# Substitutions in a minibinder against a peptidase M23 domain-containing protein

The target was a peptidase M23 domain-containing protein.

Target sequence: MTQKTVNKYVYPLTVGENTRVSYDESPAHIGNLKHSVDFIVAEGTPVLVAADGIVVDLKTNSDIGGQEKELESLGNFIEVKHAHNEYSEYEHLKKDSVPVKIGDTVRQGQFIGLSGATGWLAHLGPHLHFMVGKYGKTNEDYETLEIVWEK

Starting binder sequence: SREVVEKQLQLMEKELERLEAKGDPDDEAVIATLKSIIADFKEMLDNPEALEKFLKRLDARIQ

The two are predicted to dock like this:
Amino acid sequence: MTQKTVNKYVYPLTVGENTRVSYDESPAHIGNLKHSVDFIVAEGTPVLVAADGIVVDLKTNSDIGGQEKELESLGNFIEVKHAHNEYSEYEHLKKDSVPVKIGDTVRQGQFIGLSGATGWLAHLGPHLHFMVGKYGKTNEDYETLEIVWEK
Amino acid sequence: SREVVEKQLQLMEKELERLEAKGDPDDEAVIATLKSIIADFKEMLDNPEALEKFLKRLDARIQ
């Protein structure tokens, strides 16, 4: 039943010696979000778009984070639409760090912001929450896909 | 609103024209991606239910 992405994606940041990549189950990695990836990195790590696309949504002006699920709407994020109806999401971004806007064409590997600690589960420390998924027929049912990595 | 989606479509079409006129072989992949997304937006504009749900989702996320 699990589907893989059709597009191939690069890691949305440069993995360094102190970077940890985690697919572990968490409150944010269950159900429709089960193929989410956490990149455990210091706040302010450059975030790169994982494939060519168009910025379709973003929030960039919050500096609020914490453990309450209600803070989810206050997390900074970017959503990029790709070919094959796939959408990538880059969450917990640092306030005022995003140099792109809705409607911009972006290329794989392009700088799109800095990692942060905003939104839900930010109390676990700075990280980038990354996922690729599709919306269902209603455009409301986002479901993550198993990511096919280019590298 | 519908006008927001139409403006995004116009911007994407202008960018596609610019890239095709430039003729850089390194742009082949992004050109293909842009064409795919343009087609998706045109299909959505012809489907009122899909358009309404897209706009509701966008409004719910933008503060």
């Amino acid at each position: 039943m699990t589907q893989k992405t059709v597009n191939k994606y690069v890691y949305p940041l440069t993995v360094g010696e102190n970077t940890r990549v985690s697919y572990d189950e968490s409150p944010a990695h269950i159900g429709n979000l089960k193929h989410s990836v956490d990149f455990i990195v210091a706040e302010g790590t450059p975030v790169l778009v994982a494939a060519d696309g168009i910025v379709v949504d973003l929030k960039t002006n919050s500096d609020i984070g914490g453990q309450e699920k209600e803070l989810e709407s206050l997390g900074n994020f970017i959503e990029v639409k790709h070919a094959h109806n796939e959408y990538s999401e880059y969450e917990h971004l640092k306030k005022d760090s995003v140099p792109v806007k809705i409607g911009d064409t972006v290329r794989q590997g392009q700088f799109i912001g800095l990692s942060g600690a905003t939104g839900w589960l930010a109390h676990l420390g700075p990280h980038l929450h990354f996922m690729v998924g599709k919306y269902g027929k209603t455009n409301e049912d986002y479901e993550t896909l198993e990511i096919v990595w280019e590298k | 609103s519908r006008e927001v989606v139409e403006k995004q479509l116009q911007l994407m079409e202008k960018e596609l024209e610019r890239l095709e006129a430039k003729g850089d072989p390194d742009d082949e992949a992004v050109i293909a991606t842009l064409k795919s997304i343009i087609a998706d937006f045109k299909e959505m504009l012809d489907n009122p239910e899909a358009l309404e749900k897209f706009l509701k989702r966008l409004d719910a996320r933008i503060q």

All structures and binding outcomes were predicted from models of the interface, and none was measured.

(1) The first candidate combined A29→Y and S36→T in binder helix 2 with R61→K in helix 3. A29 had grazed target D52, and S36 target A83 and H84, while R61 had rested against target D57 and F77 and formed a salt bridge with E89. Predicted affinity was much lower than for the starting design, and no reliable binding pose emerged. Lysine may have lacked arginine's reach and flat charged group, but no substitution was tested alone.

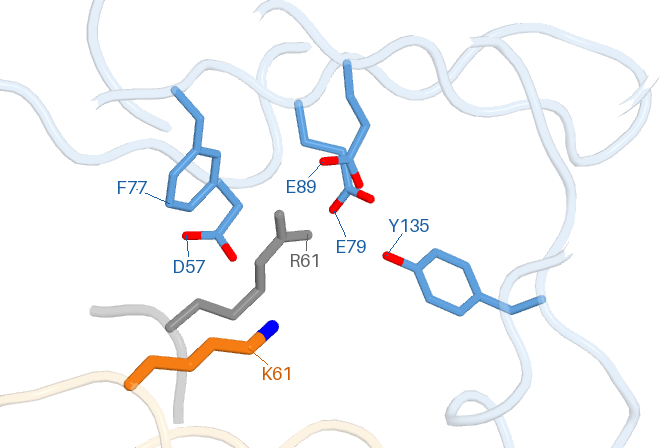
R61→K overlaid on the earlier pose, with the old side chain in gray, the new one in orange, and target residues including D57, F77 and E89 in blue. Each close-up shows one of several predicted models, with close polar atoms joined by dashes; the text goes by what most predictions agree on, which may be fewer bonds.

(2) K53→R, R57→F and I62→P were made together in helix 3. K53 had contacted target T138 and N139, and I62 had brushed target D57. R57 had formed a salt bridge with target E79 and hydrogen bonds with Y135 and the N139 backbone. The modelled interaction became much weaker, and the binder could not be placed with confidence. Proline may have disturbed the end of the helix, although its effect could not be separated from the others.

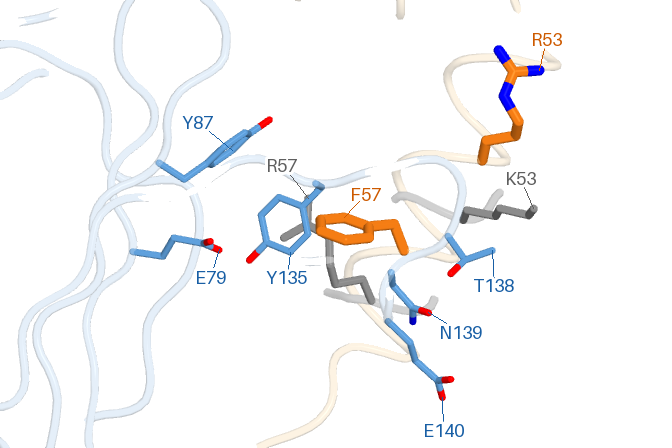
R57→F and K53→R near target E79, Y135, T138 and N139.

(3) A50→Y enlarged a helix 3 residue that had only just reached target N139. This candidate was predicted to bind more tightly and became the working design. The tyrosine lay against target K137, which also gained a salt bridge with binder E43. The ring probably supported the hydrocarbon portion of the lysine while leaving its charged tip free to pair.

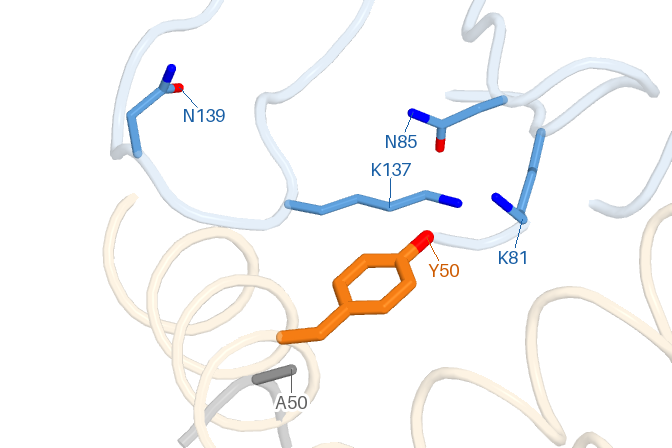
A50→Y with target K81, N85, K137 and N139.

(4) In helix 2, T33→R replaced a threonine that sat against target D52. Predicted affinity fell sharply, and the model gave no dependable pose. Although arginine could in principle pair with the aspartate, it was probably too bulky for this site.

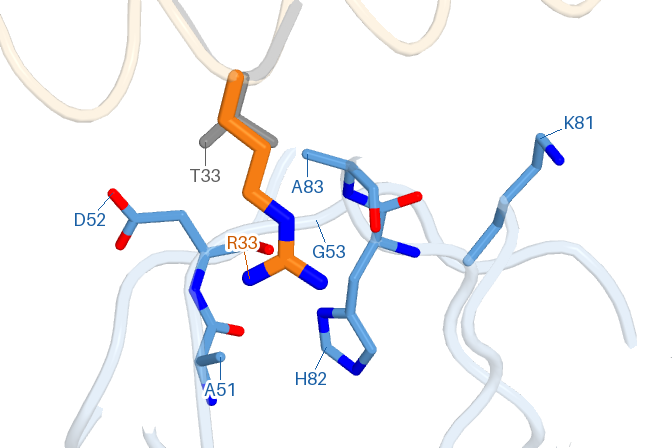
T33→R overlaid on the earlier pose, near target D52, G53 and A83.

(5) K53→G removed the helix 3 side chain that contacted target loop residues T138 and N139. Predicted affinity was essentially unchanged, and the working design kept K53. Glycine made only marginal contact with the same residues, suggesting that the lysine contributed little overall.

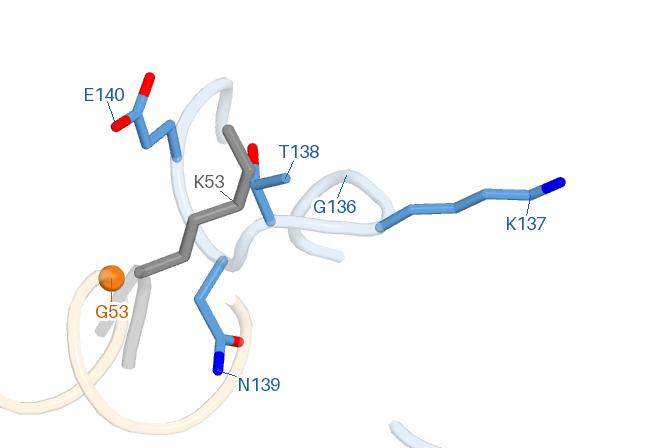
K53→G beside target residues G136 to E140.

(6) D40→W replaced a helix 2 aspartate that lay against target K81 and formed a salt bridge with it. The candidate was predicted to bind much more weakly. Its pose was uncertain, but the lost charge pair and the bulk of the indole ring were both plausible causes.

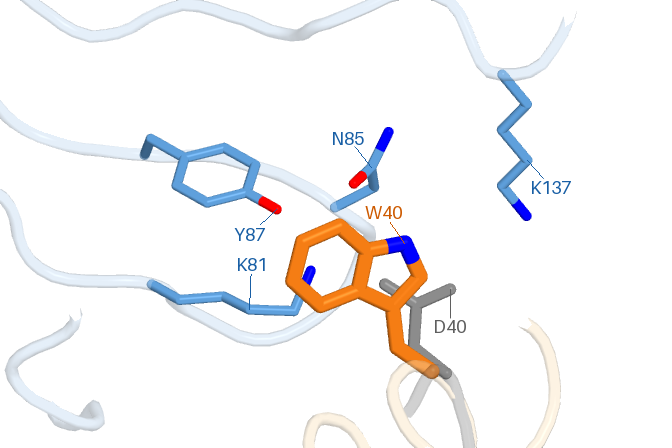
D40→W overlaid on the earlier pose, with target K81, N85, Y87 and K137.

(7) D40→E lengthened the acidic partner of target K81 by one methylene group. The modelled interaction was much weaker, so D40 stayed. Glutamate kept the salt bridge, contacted target N85 and hydrogen-bonded to the backbone of target H84 and N85. These contacts did not explain the decline.

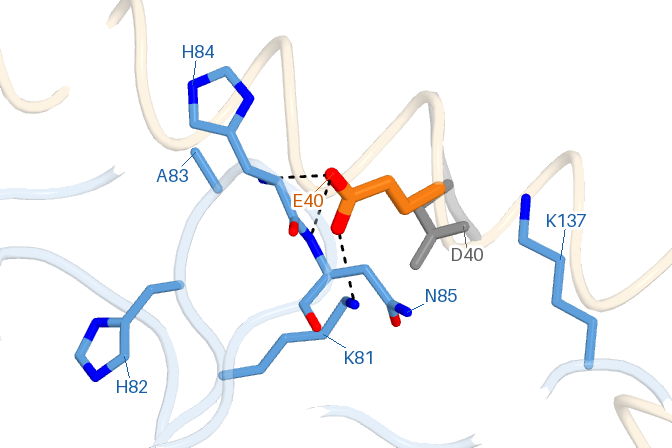
D40→E with target K81, H84 and N85.

(8) F54→Y added a hydroxyl to a helix 3 ring that lightly touched target Y87. Predicted affinity was higher, and Y54 joined Y50 in the working design. The tyrosine made only faint contact with target V56 and Y87. Its hydroxyl may have suited a partly exposed site, but the contacts offered no clear reason for the gain.

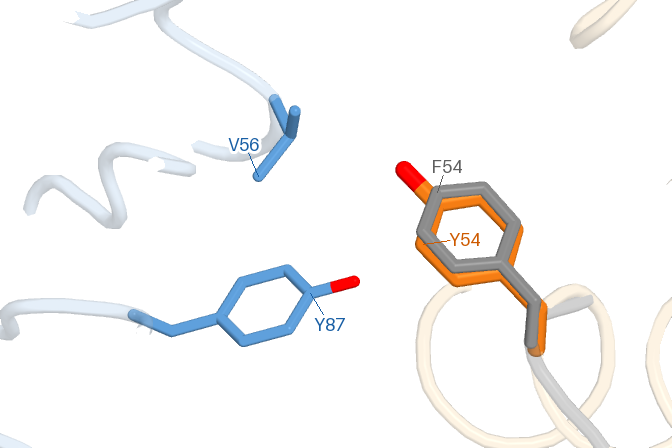
F54→Y with target V56 and Y87.

(9) V30→R altered a helix 2 residue that had contacted target D52 and R107 and made a backbone hydrogen bond to D52. Predicted affinity was lower, and V30 was retained. The arginine hydrogen-bonded to the backbone of target V106 but lay against the positively charged R107. Elsewhere, binder S36 gained a hydrogen bond to the target H84 backbone, while binder L34 lost contact with target I54. Charge repulsion and lost nonpolar contact probably outweighed the new bonds.

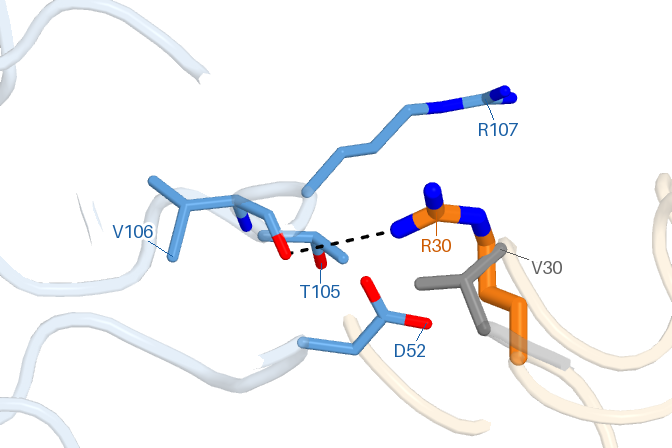
V30→R with target D52, T105, V106 and R107.

(10) D40→E was tested again, now alongside Y54, at the aspartate still paired with target K81. This time the modelled interaction was about as strong as that of the working design, which kept D40. Glutamate again formed the salt bridge and bonded to the backbone of target H84 and N85, now resting against H84. The contrast with candidate 7 had no evident explanation, but in neither case did the added hydrogen bonds bring a predicted gain.

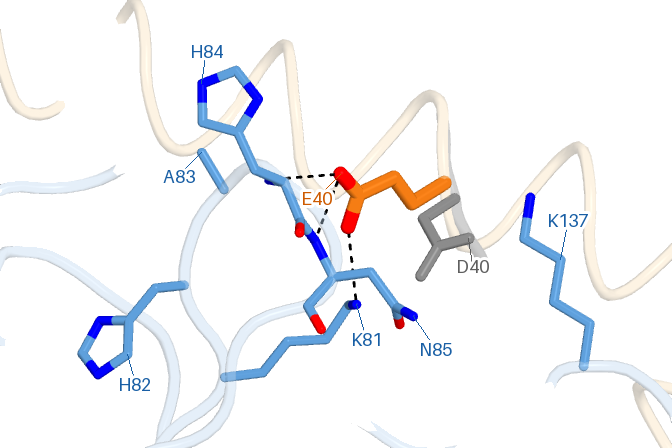
D40→E near target K81, A83, H84 and N85.

(11) D40→L exchanged the same partner of target K81 for a nonpolar residue of similar shape. Predicted affinity was much lower, and no trustworthy pose was found. Together with the tryptophan result, this suggested that position 40 needed its negative charge, although candidate 7 indicated that charge alone was not always sufficient.

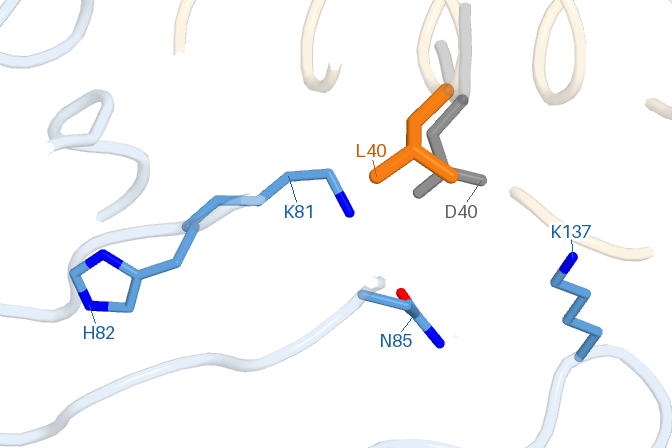
D40→L overlaid on the earlier pose, with target K81, H82, N85 and K137.

(12) Near the end of helix 3, I62→H replaced a residue that had no consistent target contact in the working design. The modelled interaction got stronger, and the substitution was carried forward. Histidine lay against target strand residue D57 and hydrogen-bonded to it, probably giving the carboxylate a polar partner that isoleucine could not provide.

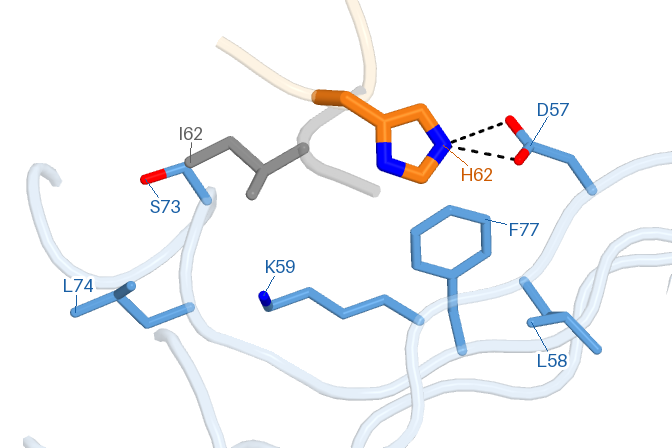
I62→H near target D57, L58, K59 and F77.

(13) I37→E introduced a charge at a helix 2 position nestled among target G53, I54, K81 and H82. The candidate was predicted to bind much more weakly. The pose shifted, with the glutamate touching target V56 and forming a salt bridge with K81. Binder E15 and V30 gained contacts with target T105, but binder M12 left target I54, and target D52 lost its contact with binder T33 and its hydrogen bond with V30. The original site probably favored a nonpolar side chain, and the new salt bridge did not appear to compensate.

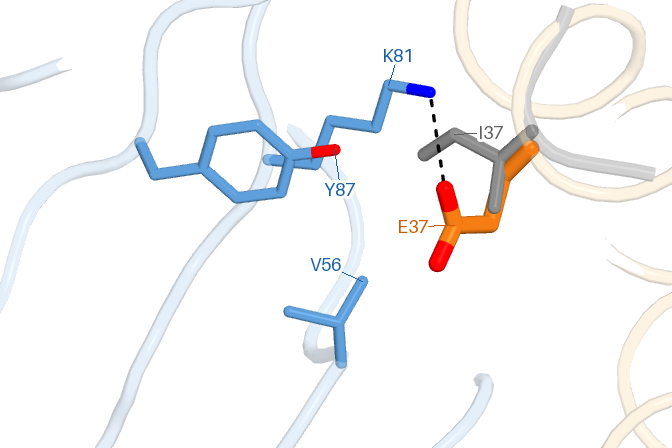
I37→E with target V56, K81 and Y87, the old binder overlaid on the new pose.

(14) S36→K and D40→E in helix 2 were combined with Y50→L in helix 3. S36 had contacted target A83, D40 had paired with target K81, and Y50 had lain against target K137. Predicted affinity dropped steeply. The binder took a different pose, in which none of the new residues kept a stable target contact. Changing several nearby contacts at once may have dislodged it, but no single substitution could be blamed.

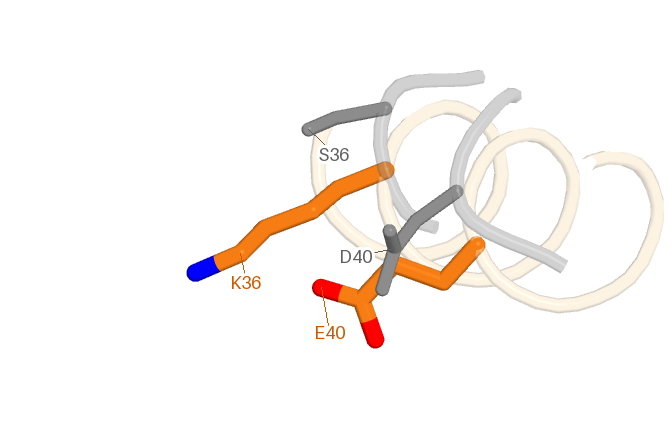
D40→E and S36→K, with the old binder overlaid on the new pose and no target residue close enough to draw.

(15) F41→Y in helix 2 accompanied K53→M and R57→W in helix 3. F41 had touched target K81, K53 target T138 and N139, and R57 target Y135. Predicted affinity stayed about level, and the substitutions were not adopted. Y41 kept the contact with target K81, M53 met target K137, N139 and E140, and W57 spread across target Y135, E140, D141 and Y142. The broader loop contact either added little or was offset by other effects of the substitutions.

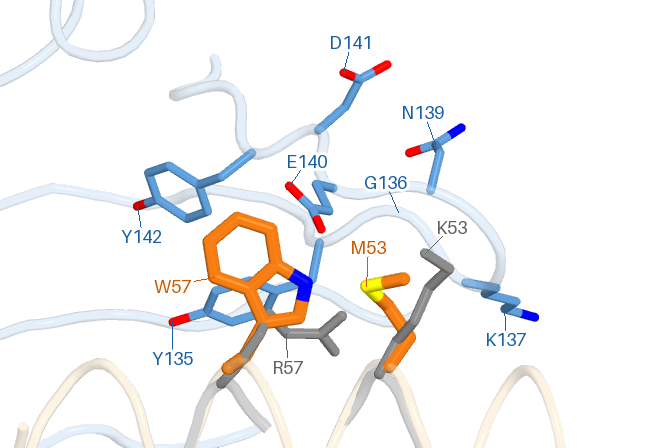
R57→W and K53→M near target Y135, K137, N139, E140, D141 and Y142.

(16) Q8→L and M12→T in helix 1 were combined with N47→D in a binder loop. Q8 had skimmed target V56 and I102, M12 had contacted target I54, and N47 had no lasting target contact. The candidate was predicted to bind more tightly and became the working design. L8 settled against target V56, T12 still met target I54, and D47 remained without a regular partner. Binder E15 gained contact with target T105, T33 reached target A83, and S36 hydrogen-bonded to the target H84 backbone, while binder L34 and E49 lost their respective contacts with target T105 and T138. The nonpolar fit of leucine against valine may have helped, but it was not tested separately.

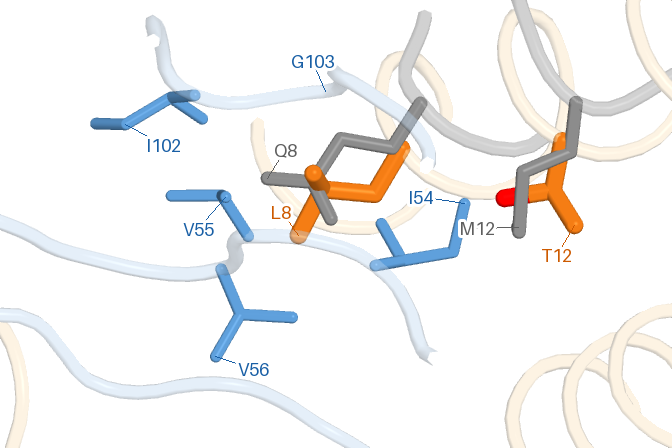
Q8→L and M12→T near target I54, V56 and I102.

Candidate 16 was the best design overall, with much higher predicted affinity than the starting design and a confidently modelled interface. It carried Q8→L, M12→T, N47→D, A50→Y, F54→Y and I62→H.

Final binder sequence: SREVVEKLLQLTEKELERLEAKGDPDDEAVIATLKSIIADFKEMLDDPEYLEKYLKRLDARHQ

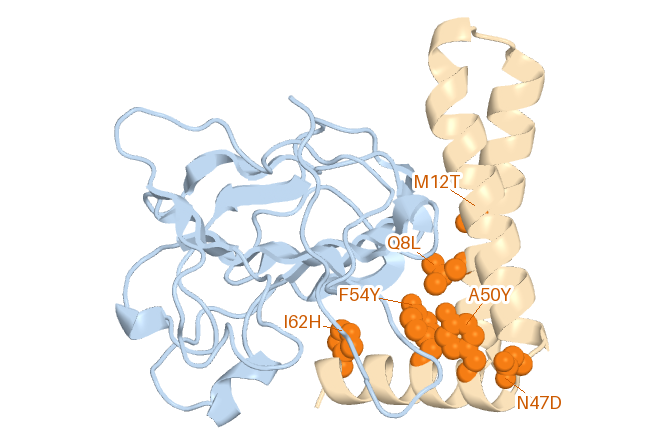
The final complex, with the target in pale blue, the binder in pale orange, and side chains that differ from the start as orange spheres.

Overall, the predictions favored a largely nonpolar binder surface over the target strand from G53 to V56, formed by I37, L34, L8 and T12. Around it they favored complementary charges: binder D40 with target K81, D27 with target R107, E43 with target K137, and R61 with target E89 and E91. Of these pairs, only the first was probed by single substitutions, and aspartate was the most dependable choice. The individually supported gains all lay in helix 3. In the final model, tyrosine at 50 met target K137 and N85, tyrosine at 54 lay against target Y87 and Y135, and histidine at 62 hydrogen-bonded to target D57. Binder position 53 was comparatively tolerant. The predictions disfavored arginine at binder position 33, arginine at 30 beside target R107, an acid at 37, and nonpolar side chains at 40.